An exposed protein surface crowded with acidic side chains poses a chemical problem: a binder must displace water from charged groups and offer them something in return. The target here, a GAF domain protein (FOG: GAF domain) from the Terrabacteria group, presents such a surface, mixed with hydrophobic residues and lysines. The binder is a nanobody. All structures and outcomes come from computer prediction, not laboratory measurement.

Target sequence: MSMIAYIGFNFPIKRNEGDVEHEYEVDYVCPDAEHLNIVKQKHFTTPYIFEILQFANPIWELTDYNKAYSPHNYEKSKKNFLDLCHSLKELLPKGDICEIYICWDGEENEDLEVELKINLNDLQIEAIEIYEKCFIRVEN

Starting nanobody: QVQLVESGGGLVQAGGSLRLSCAASGFSIRRHVMYWYRQAPGKEREWVAAISITGGSAEYADSVKGRFTISRDNAKNTVYLQMNSLKPEDTAVYYCYVWKRSDYWGQGTQVTVSA

Modelled complex:
Amino acid sequence: MSMIAYIGFNFPIKRNEGDVEHEYEVDYVCPDAEHLNIVKQKHFTTPYIFEILQFANPIWELTDYNKAYSPHNYEKSKKNFLDLCHSLKELLPKGDICEIYICWDGEENEDLEVELKINLNDLQIEAIEIYEKCFIRVEN
Amino acid sequence: QVQLVESGGGLVQAGGSLRLSCAASGFSIRRHVMYWYRQAPGKEREWVAAISITGGSAEYADSVKGRFTISRDNAKNTVYLQMNSLKPEDTAVYYCYVWKRSDYWGQGTQVTVSA
């Protein structure tokens, strides 16, 4: 049983196909067709949906629990989330949005529990927690 | 319907303290980041503080860091702003804010800090 981060855009994204080494690498892949249809209909307004892969310390570990009890891992997850936000700020046109939904595999059709809005130009990172069944509206 | 109502503002001398409250109705705050903003006369509304969903973490604007404390009581559906060591520059209307599929603002409470 694993957690999945879905991301939706208003425009199609070219996936990273390179074997070029990067300081930080965020891969977007096509989700399972059944899960994509569920997430699209239930949670997102954006039509181009992918999975976010390859986090050594995934963004869903950015929690107050981990801040208190696993602070080293918390800081790594915070860095990964900030790197994702930086990448999105460069990718999204000004005034555009993307949407992120995080759940356990097989729970895509369940109701969301947590809602966040993030402004890439005014990020209050210390107040942000990312849990399962967490919806994030990202604005540039 | 989502509603935020601020209270606790008033006139206070510099160096004094006030505690603002934001009572939420029409939704439960327990699943939302809650925010305080303020707007001084002739200025744009500026962010003051944010508190995480669990209340275990908070972030503050540099101008209030160390003097203001945001807190939440999910059982009372209420957010607080404890303001200590107040300065005349803190004079503003203070607004509670939440994002819940849309932006929701309270009507604000006036804080006036006299020299």

Numbering is sequential along each chain, rather than by an antibody scheme. Each step mutates the reference, the best design so far. Mutated residues are always the binder's, and the partners they contact are the target's.

## Step 1: Positions 54 and 56

In CDR2, Thr54 hydrogen-bonds to target Asp64 and Glu129, and the Gly56 backbone to Asp64. What follows from lysine in place of Thr54 and valine in place of Gly56?

Result: The predicted effect is strongly negative, with no reliable binding arrangement. Lysine complements the acids in charge, but either larger residue may crowd this turn.

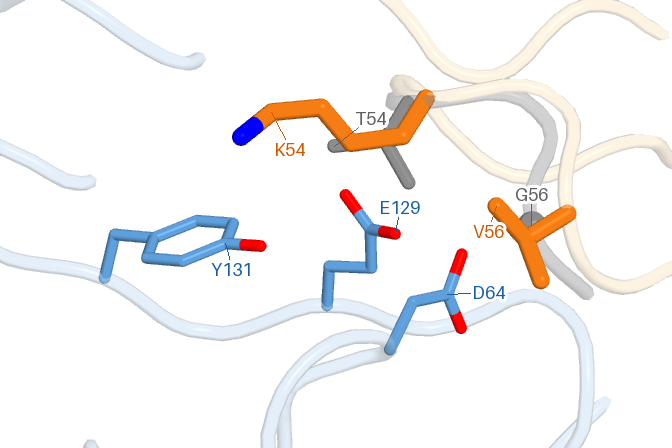
Lys54 and Val56 near Asp64 and Glu129, with old side chains gray, new ones orange and target residues blue. Each close-up shows one of several predicted models, with close polar atoms joined by dashes; the description keeps to bonds found in a majority of the models.

## Step 2: Positions 31, 59, 97 and 103

Arg31 rests against target Glu113, Glu59 bonds to the backbone of Ile125 and Glu126, and Tyr97 and Asp103 engage Lys117. How do valine, glutamine, asparagine and proline fare in their respective places?

Result: The set is computed to be highly unfavorable. The complex becomes uncertain, and no single mutation can be blamed.

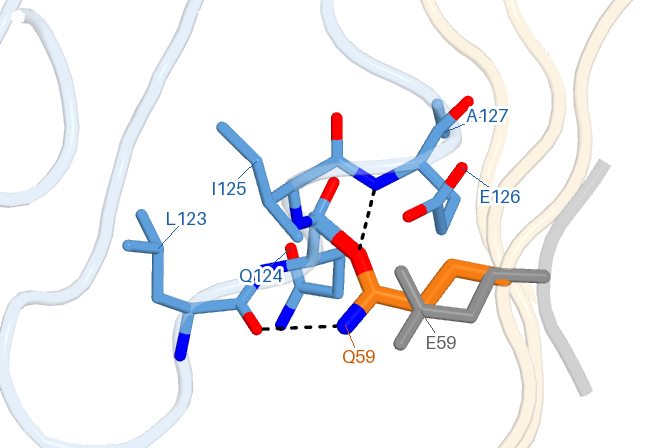
Glutamine in place of Glu59, beside target residues Leu123 to Ala127.

## Step 3: Positions 54 and 55

Thr54 bonds to both Asp64 and Glu129, while Gly55 only grazes Asp64. What about isoleucine in place of Thr54 and tyrosine in place of Gly55?

Result: The pair is predicted to diminish binding sharply, leaving no dependable pose. Losing the hydroxyl or enlarging the glycine could be responsible.

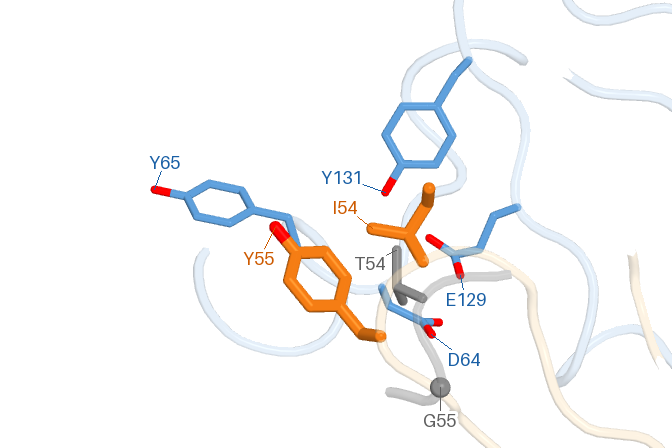
Ile54 and Tyr55 with target Asp64, Tyr65, Glu129 and Tyr131.

## Step 4: Positions 55, 56, 97 and 101

Gly55 and Gly56 lie by target Asp64, Tyr97 bonds to Lys117, and Arg101 forms a salt bridge with Glu115. What if they become aspartate, proline, valine and isoleucine, respectively?

Result: The predicted effect is heavily negative, and the binder's placement is unresolved. Among several possible causes, proline lacks a backbone NH to offer Asp64.

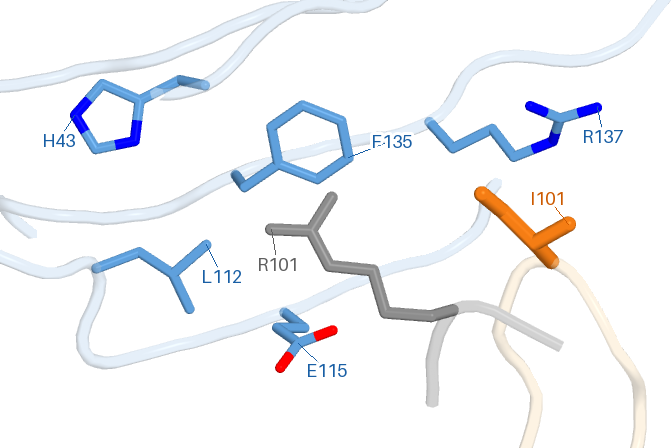
Isoleucine in place of Arg101, overlaid on the earlier pose near target Glu115, Phe135 and Arg137.

## Step 5: Position 59

Glu59 lies against target Gln124 and Glu126 and hydrogen-bonds to the Ile125 and Glu126 backbone. Does aspartate in its place matter?

Result: It is predicted to boost binding and enters the reference. The contacts are unchanged and do not explain the gain, though a shorter side chain may sacrifice less flexibility.

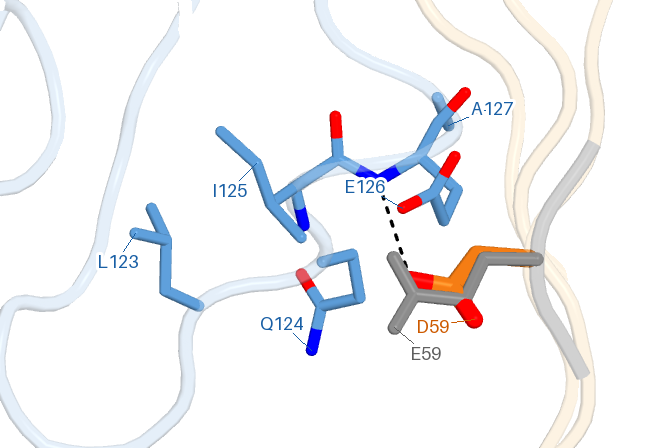
Aspartate in place of Glu59, beside target Gln124, Ile125 and Glu126.

## Step 6: Positions 31, 32, 52 and 59

Arg31 now bonds to the target's Glu113 backbone, His32 touches Glu115, Ser52 bonds to Asp64, and Asp59 holds the Ile125–Glu126 backbone. How do leucine, tyrosine, asparagine and histidine perform in their respective places?

Result: Together they are computed to be very unfavorable. No trustworthy pose emerges, and their individual effects cannot be separated.

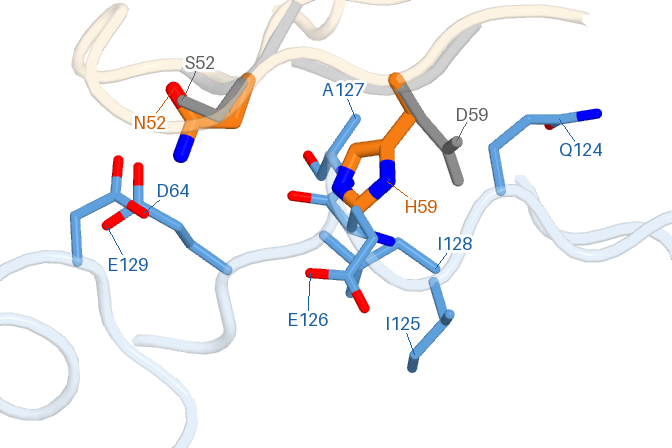
His59 and Asn52, overlaid on the earlier pose near target Asp64, Glu126 and Glu129.

## Step 7: Position 97

Tyr97 hydrogen-bonds to target Lys117. What does phenylalanine in its place do?

Result: The predicted effect is about neutral, and the reference keeps tyrosine. Phenylalanine only brushes Lys117, suggesting that the hydrogen bond contributes little.

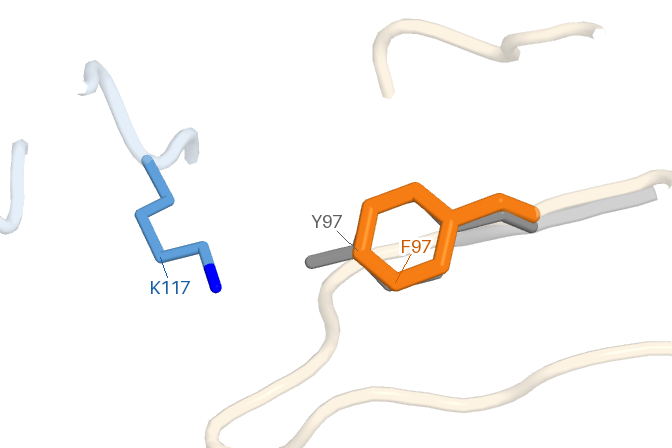
Phenylalanine in place of Tyr97, beside target Lys117.

## Step 8: Position 59

Asp59 bonds to the target backbone at Ile125 and Glu126. How does asparagine in its place compare?

Result: It is predicted to diminish binding greatly, with no credible pose. Since aspartate and glutamate both serve here, the backbone NH groups probably prefer a charged carboxylate to a neutral amide.

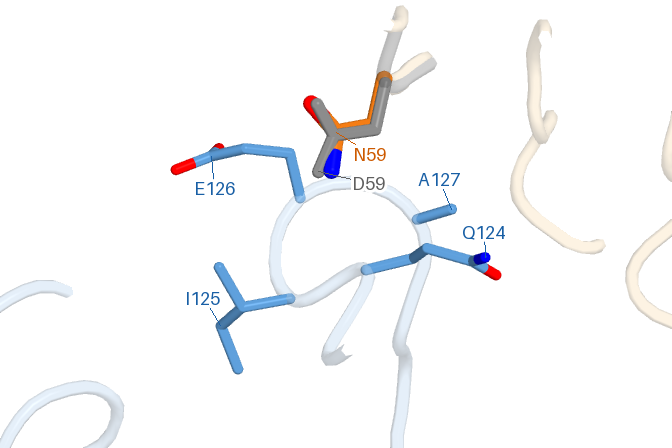
Asparagine in place of Asp59, near target Gln124 to Ala127.

## Step 9: Positions 31 and 35

Arg31 bonds to the target's Glu113 backbone, and Tyr35 lightly touches Lys117 and Gln124. What comes of histidine in place of Arg31 and aspartate in place of Tyr35?

Result: The predicted effect is strongly negative, and the pose is uncertain. Losing arginine's reach or partly burying a new charge might explain it.

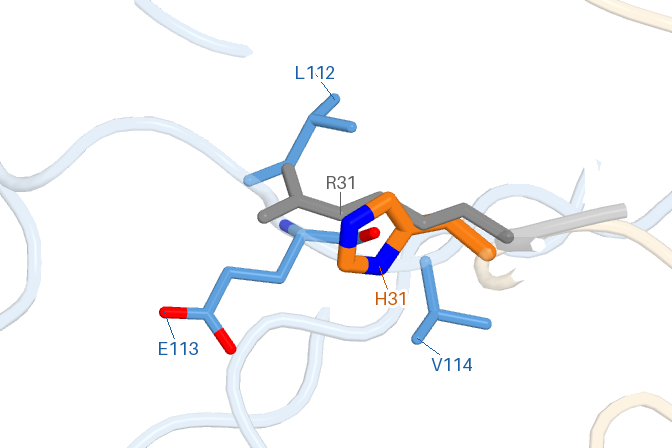
Histidine in place of Arg31, near target Leu112, Glu113 and Val114.

## Step 10: Positions 31 and 54

Arg31 engages target Glu113, and Thr54 bonds to Asp64 and Glu129. What happens with tyrosine in place of each?

Result: The pair is computed to be unfavorable. Tyr31 skims Glu113 to Glu115, while Tyr54 leans on Tyr131 and loses the bonds to both acids. Binder Ser52 gains a bond to Glu129, apparently too little compensation.

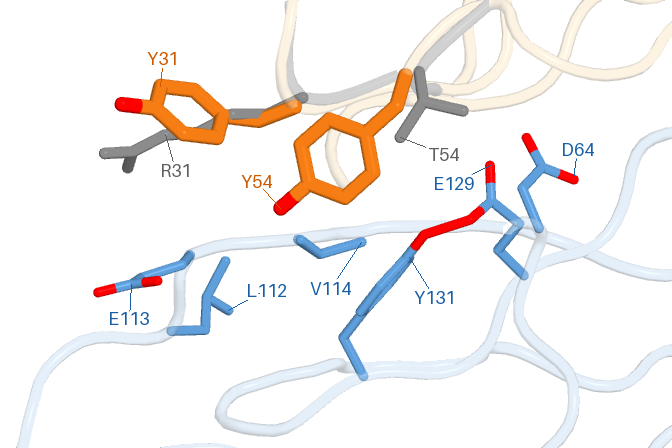
Tyr31 and Tyr54 with target Asp64, Glu113, Glu129 and Tyr131.

## Step 11: Positions 53 and 54

Ile53 packs against target Val114, next to Thr54 and its bonds to Asp64 and Glu129. What about methionine in place of Ile53 and serine in place of Thr54?

Result: The predicted effect is positive, and both join the reference. Met53 reaches Val114, Leu116 and Tyr131, while Ser54 preserves the hydrogen bonds. Broader hydrophobic contact plausibly helps, though neither mutation is tested alone.

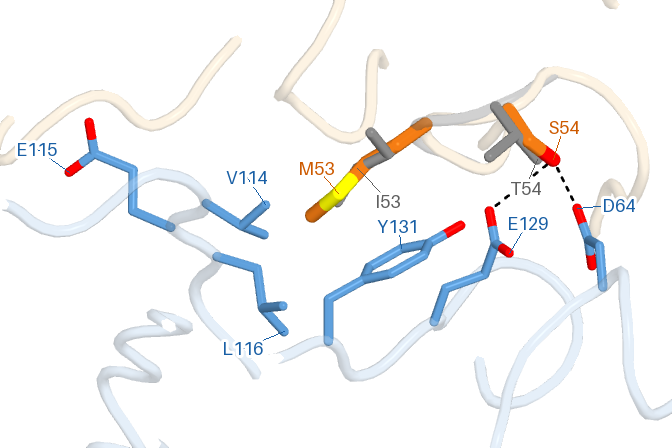
Met53 and Ser54 with target Asp64, Val114, Leu116, Glu129 and Tyr131.

## Step 12: Positions 52 and 57

Ser52 bonds to target Asp64 and sits against Ala127 and Glu129, while Ser57 bonds to Asp64 and Lys67. How does tyrosine fare in place of both?

Result: This is predicted to diminish binding severely, and no convincing complex forms. The rings probably cannot put their hydroxyls where the small serines do.

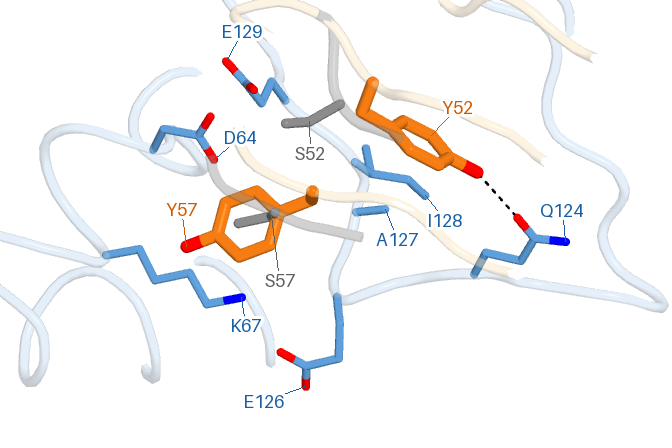
Tyr52 and Tyr57 near target Asp64, Lys67, Ala127 and Glu129.

## Step 13: Positions 54 and 99

Ser54 bonds to Asp64 and Glu129, and Trp99 in CDR3 covers target Glu115, Leu116, Lys117, Phe135 and Arg137. What follows from aspartate in place of Ser54 and leucine in place of Trp99?

Result: The combination is computed to be highly unfavorable, without a settled pose. Charge repulsion and lost packing are both candidates.

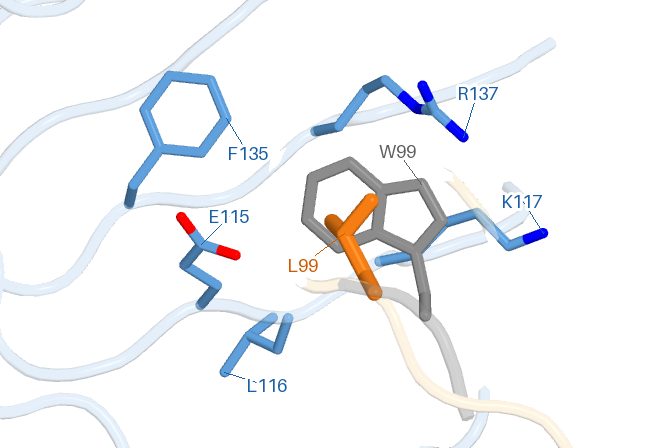
Leucine in place of Trp99, near target Glu115, Leu116, Lys117, Phe135 and Arg137.

## Step 14: Position 54

Ser54 hydrogen-bonds to target Asp64 and Glu129. What does aspartate in its place do alone?

Result: The predicted effect is negative. Asp54 loses those bonds and sits close to both acids, which likely repel it. The drop is milder than in step 13, implying that replacing Trp99 adds harm there.

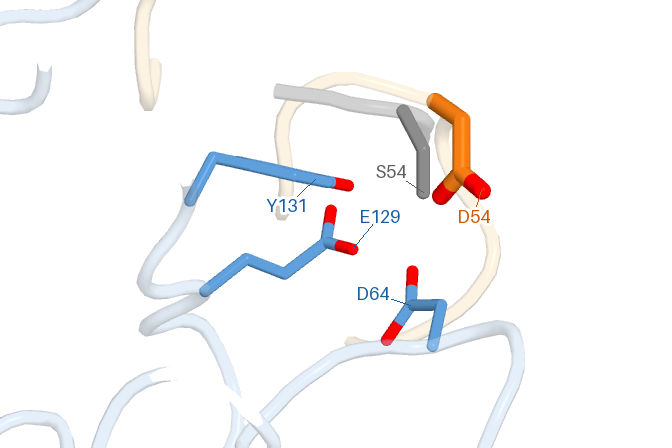
Aspartate in place of Ser54, with target Asp64, Glu129 and Tyr131.

## Step 15: Position 53

Met53 contacts target Val114, Leu116 and Tyr131. How does glutamate in its place compare?

Result: It is computed to be very unfavorable. Of those partners, Glu53 keeps only Val114, and its charge approaches Glu129. Binder Ser52 gains a bond to Glu129, but Lys100 loses its salt bridge to Glu115. Repulsion and reduced hydrophobic contact are the likely costs.

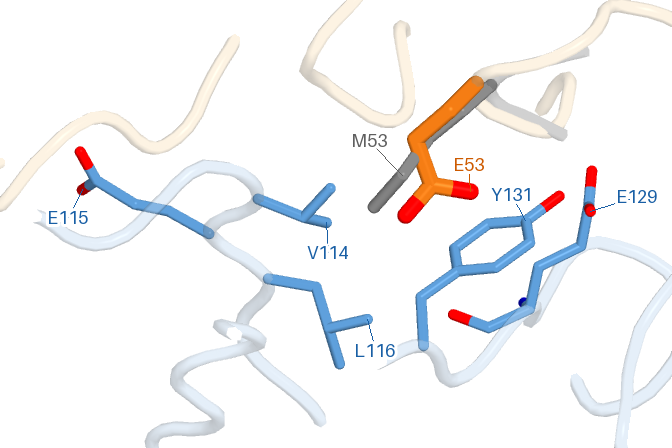
Glutamate in place of Met53, near target Val114, Leu116, Glu129 and Tyr131.

## Step 16: Positions 58 and 101

Ala58 grazes target Glu126, and Arg101 pairs with Glu115 and rests on Phe135. What about lysine in place of Ala58 and leucine in place of Arg101?

Result: The pair is predicted to diminish binding markedly. Lys58 merely brushes Glu126 and Ala127. Leu101 touches Phe135 and Glu115, bonding to the latter through backbone, but the salt bridge is gone. That loss may contribute, though the contacts do not clearly explain so large a drop.

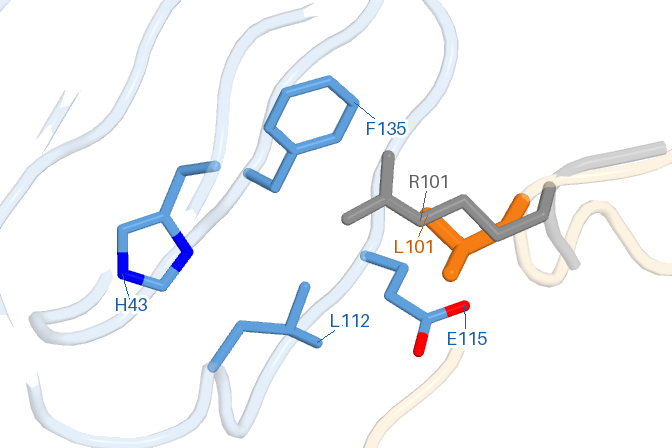
Leucine in place of Arg101, near target Glu115 and Phe135.

## Step 17: Position 32

His32 in CDR1 rests against target Glu115. What does tyrosine in its place do?

Result: The mutation is computed to be favorable and is carried forward. Tyr32 keeps the packing and adds a hydrogen bond to Glu115, which seems to outweigh the loss of binder Lys100's salt bridge to that acid. Step 6 includes the same mutation, showing how a group can hide a useful member.

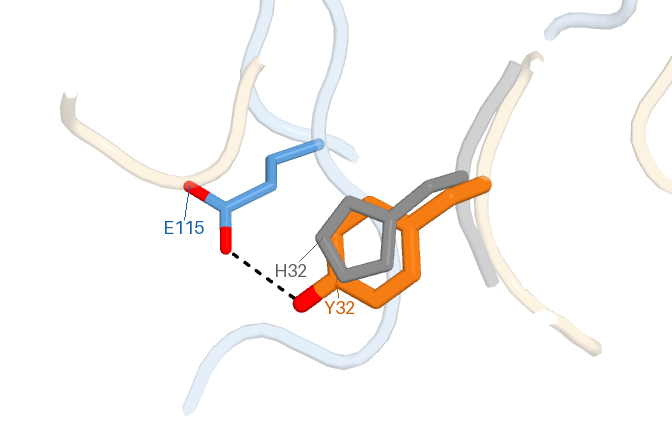
Tyrosine in place of His32, beside target Glu115.

## Step 18: Positions 32, 33, 35 and 101

Tyr32 and Arg101 engage target Glu115, Val33 grazes Ala127, and Tyr35 grazes Lys117 and Gln124. What comes of arginine in place of Tyr32, glutamine in place of Val33, valine in place of Tyr35 and glycine in place of Arg101?

Result: The set is predicted to boost binding and becomes the reference. Arg32 forms a salt bridge with Glu115, Gln33 bonds to the Ala127 backbone, and Val35 makes no lasting contact. Gly101 retains only a backbone bond to Glu115. Binder Arg31 gains a salt bridge with Glu113, while Trp99 leaves Phe135. Arg32 may take over Arg101's charge pairing, but no mutation can be credited individually.

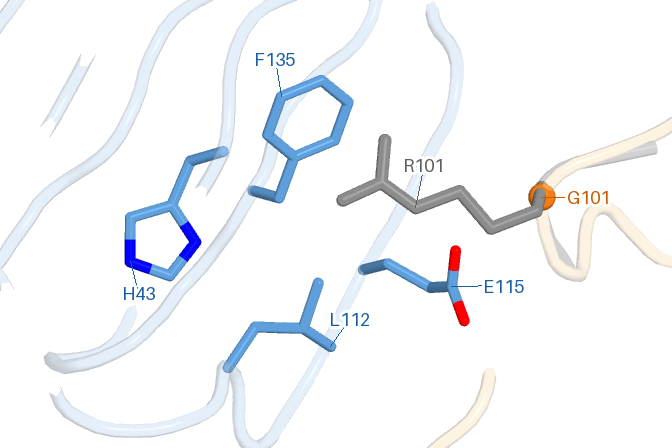
Glycine in place of Arg101, near target Glu115 and Phe135.

## The final design

The last reference is the best overall, with a confidently modelled interface and predicted binding far better than the start. It carries Arg32, Gln33, Val35, Met53, Ser54, Asp59 and Gly101.

Final nanobody: QVQLVESGGGLVQAGGSLRLSCAASGFSIRRRQMVWYRQAPGKEREWVAAISMSGGSADYADSVKGRFTISRDNAKNTVYLQMNSLKPEDTAVYYCYVWKGSDYWGQGTQVTVSA

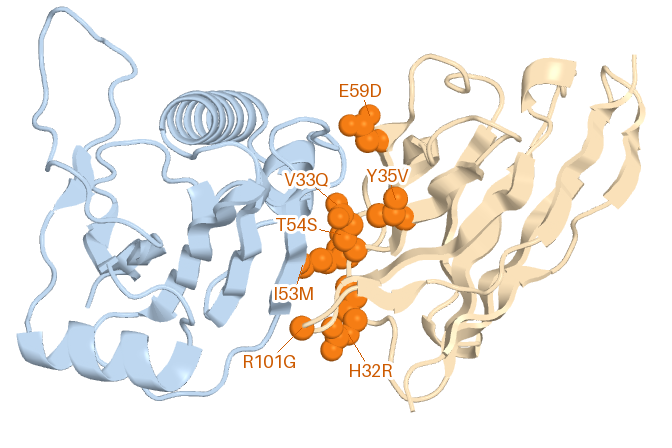
The final complex, with the target pale blue, the binder pale orange and side chains that differ from the start as orange spheres.

## What this target wants

The predictions favor small hydroxyl side chains at binder positions 52, 54 and 57, with glycine at 56, around target Asp64 and Glu129. Position 53 suits a flexible hydrophobic residue reaching Val114, Leu116 and Tyr131. Position 59 wants a carboxylate, preferably aspartate, against the Ile125–Glu126 backbone.

In the best model, arginines at binder positions 31 and 32 pair with target Glu113 and Glu115, Trp99 covers the neighboring strand surface, and Asp103 pairs with Lys117. The Tyr97 hydroxyl appears dispensable.

The predictions argue against acids at 53 or 54, a neutral amide at 59 and, less certainly because those mutations come in groups, bulky residues at 52 and 54 to 57 or the loss of Trp99.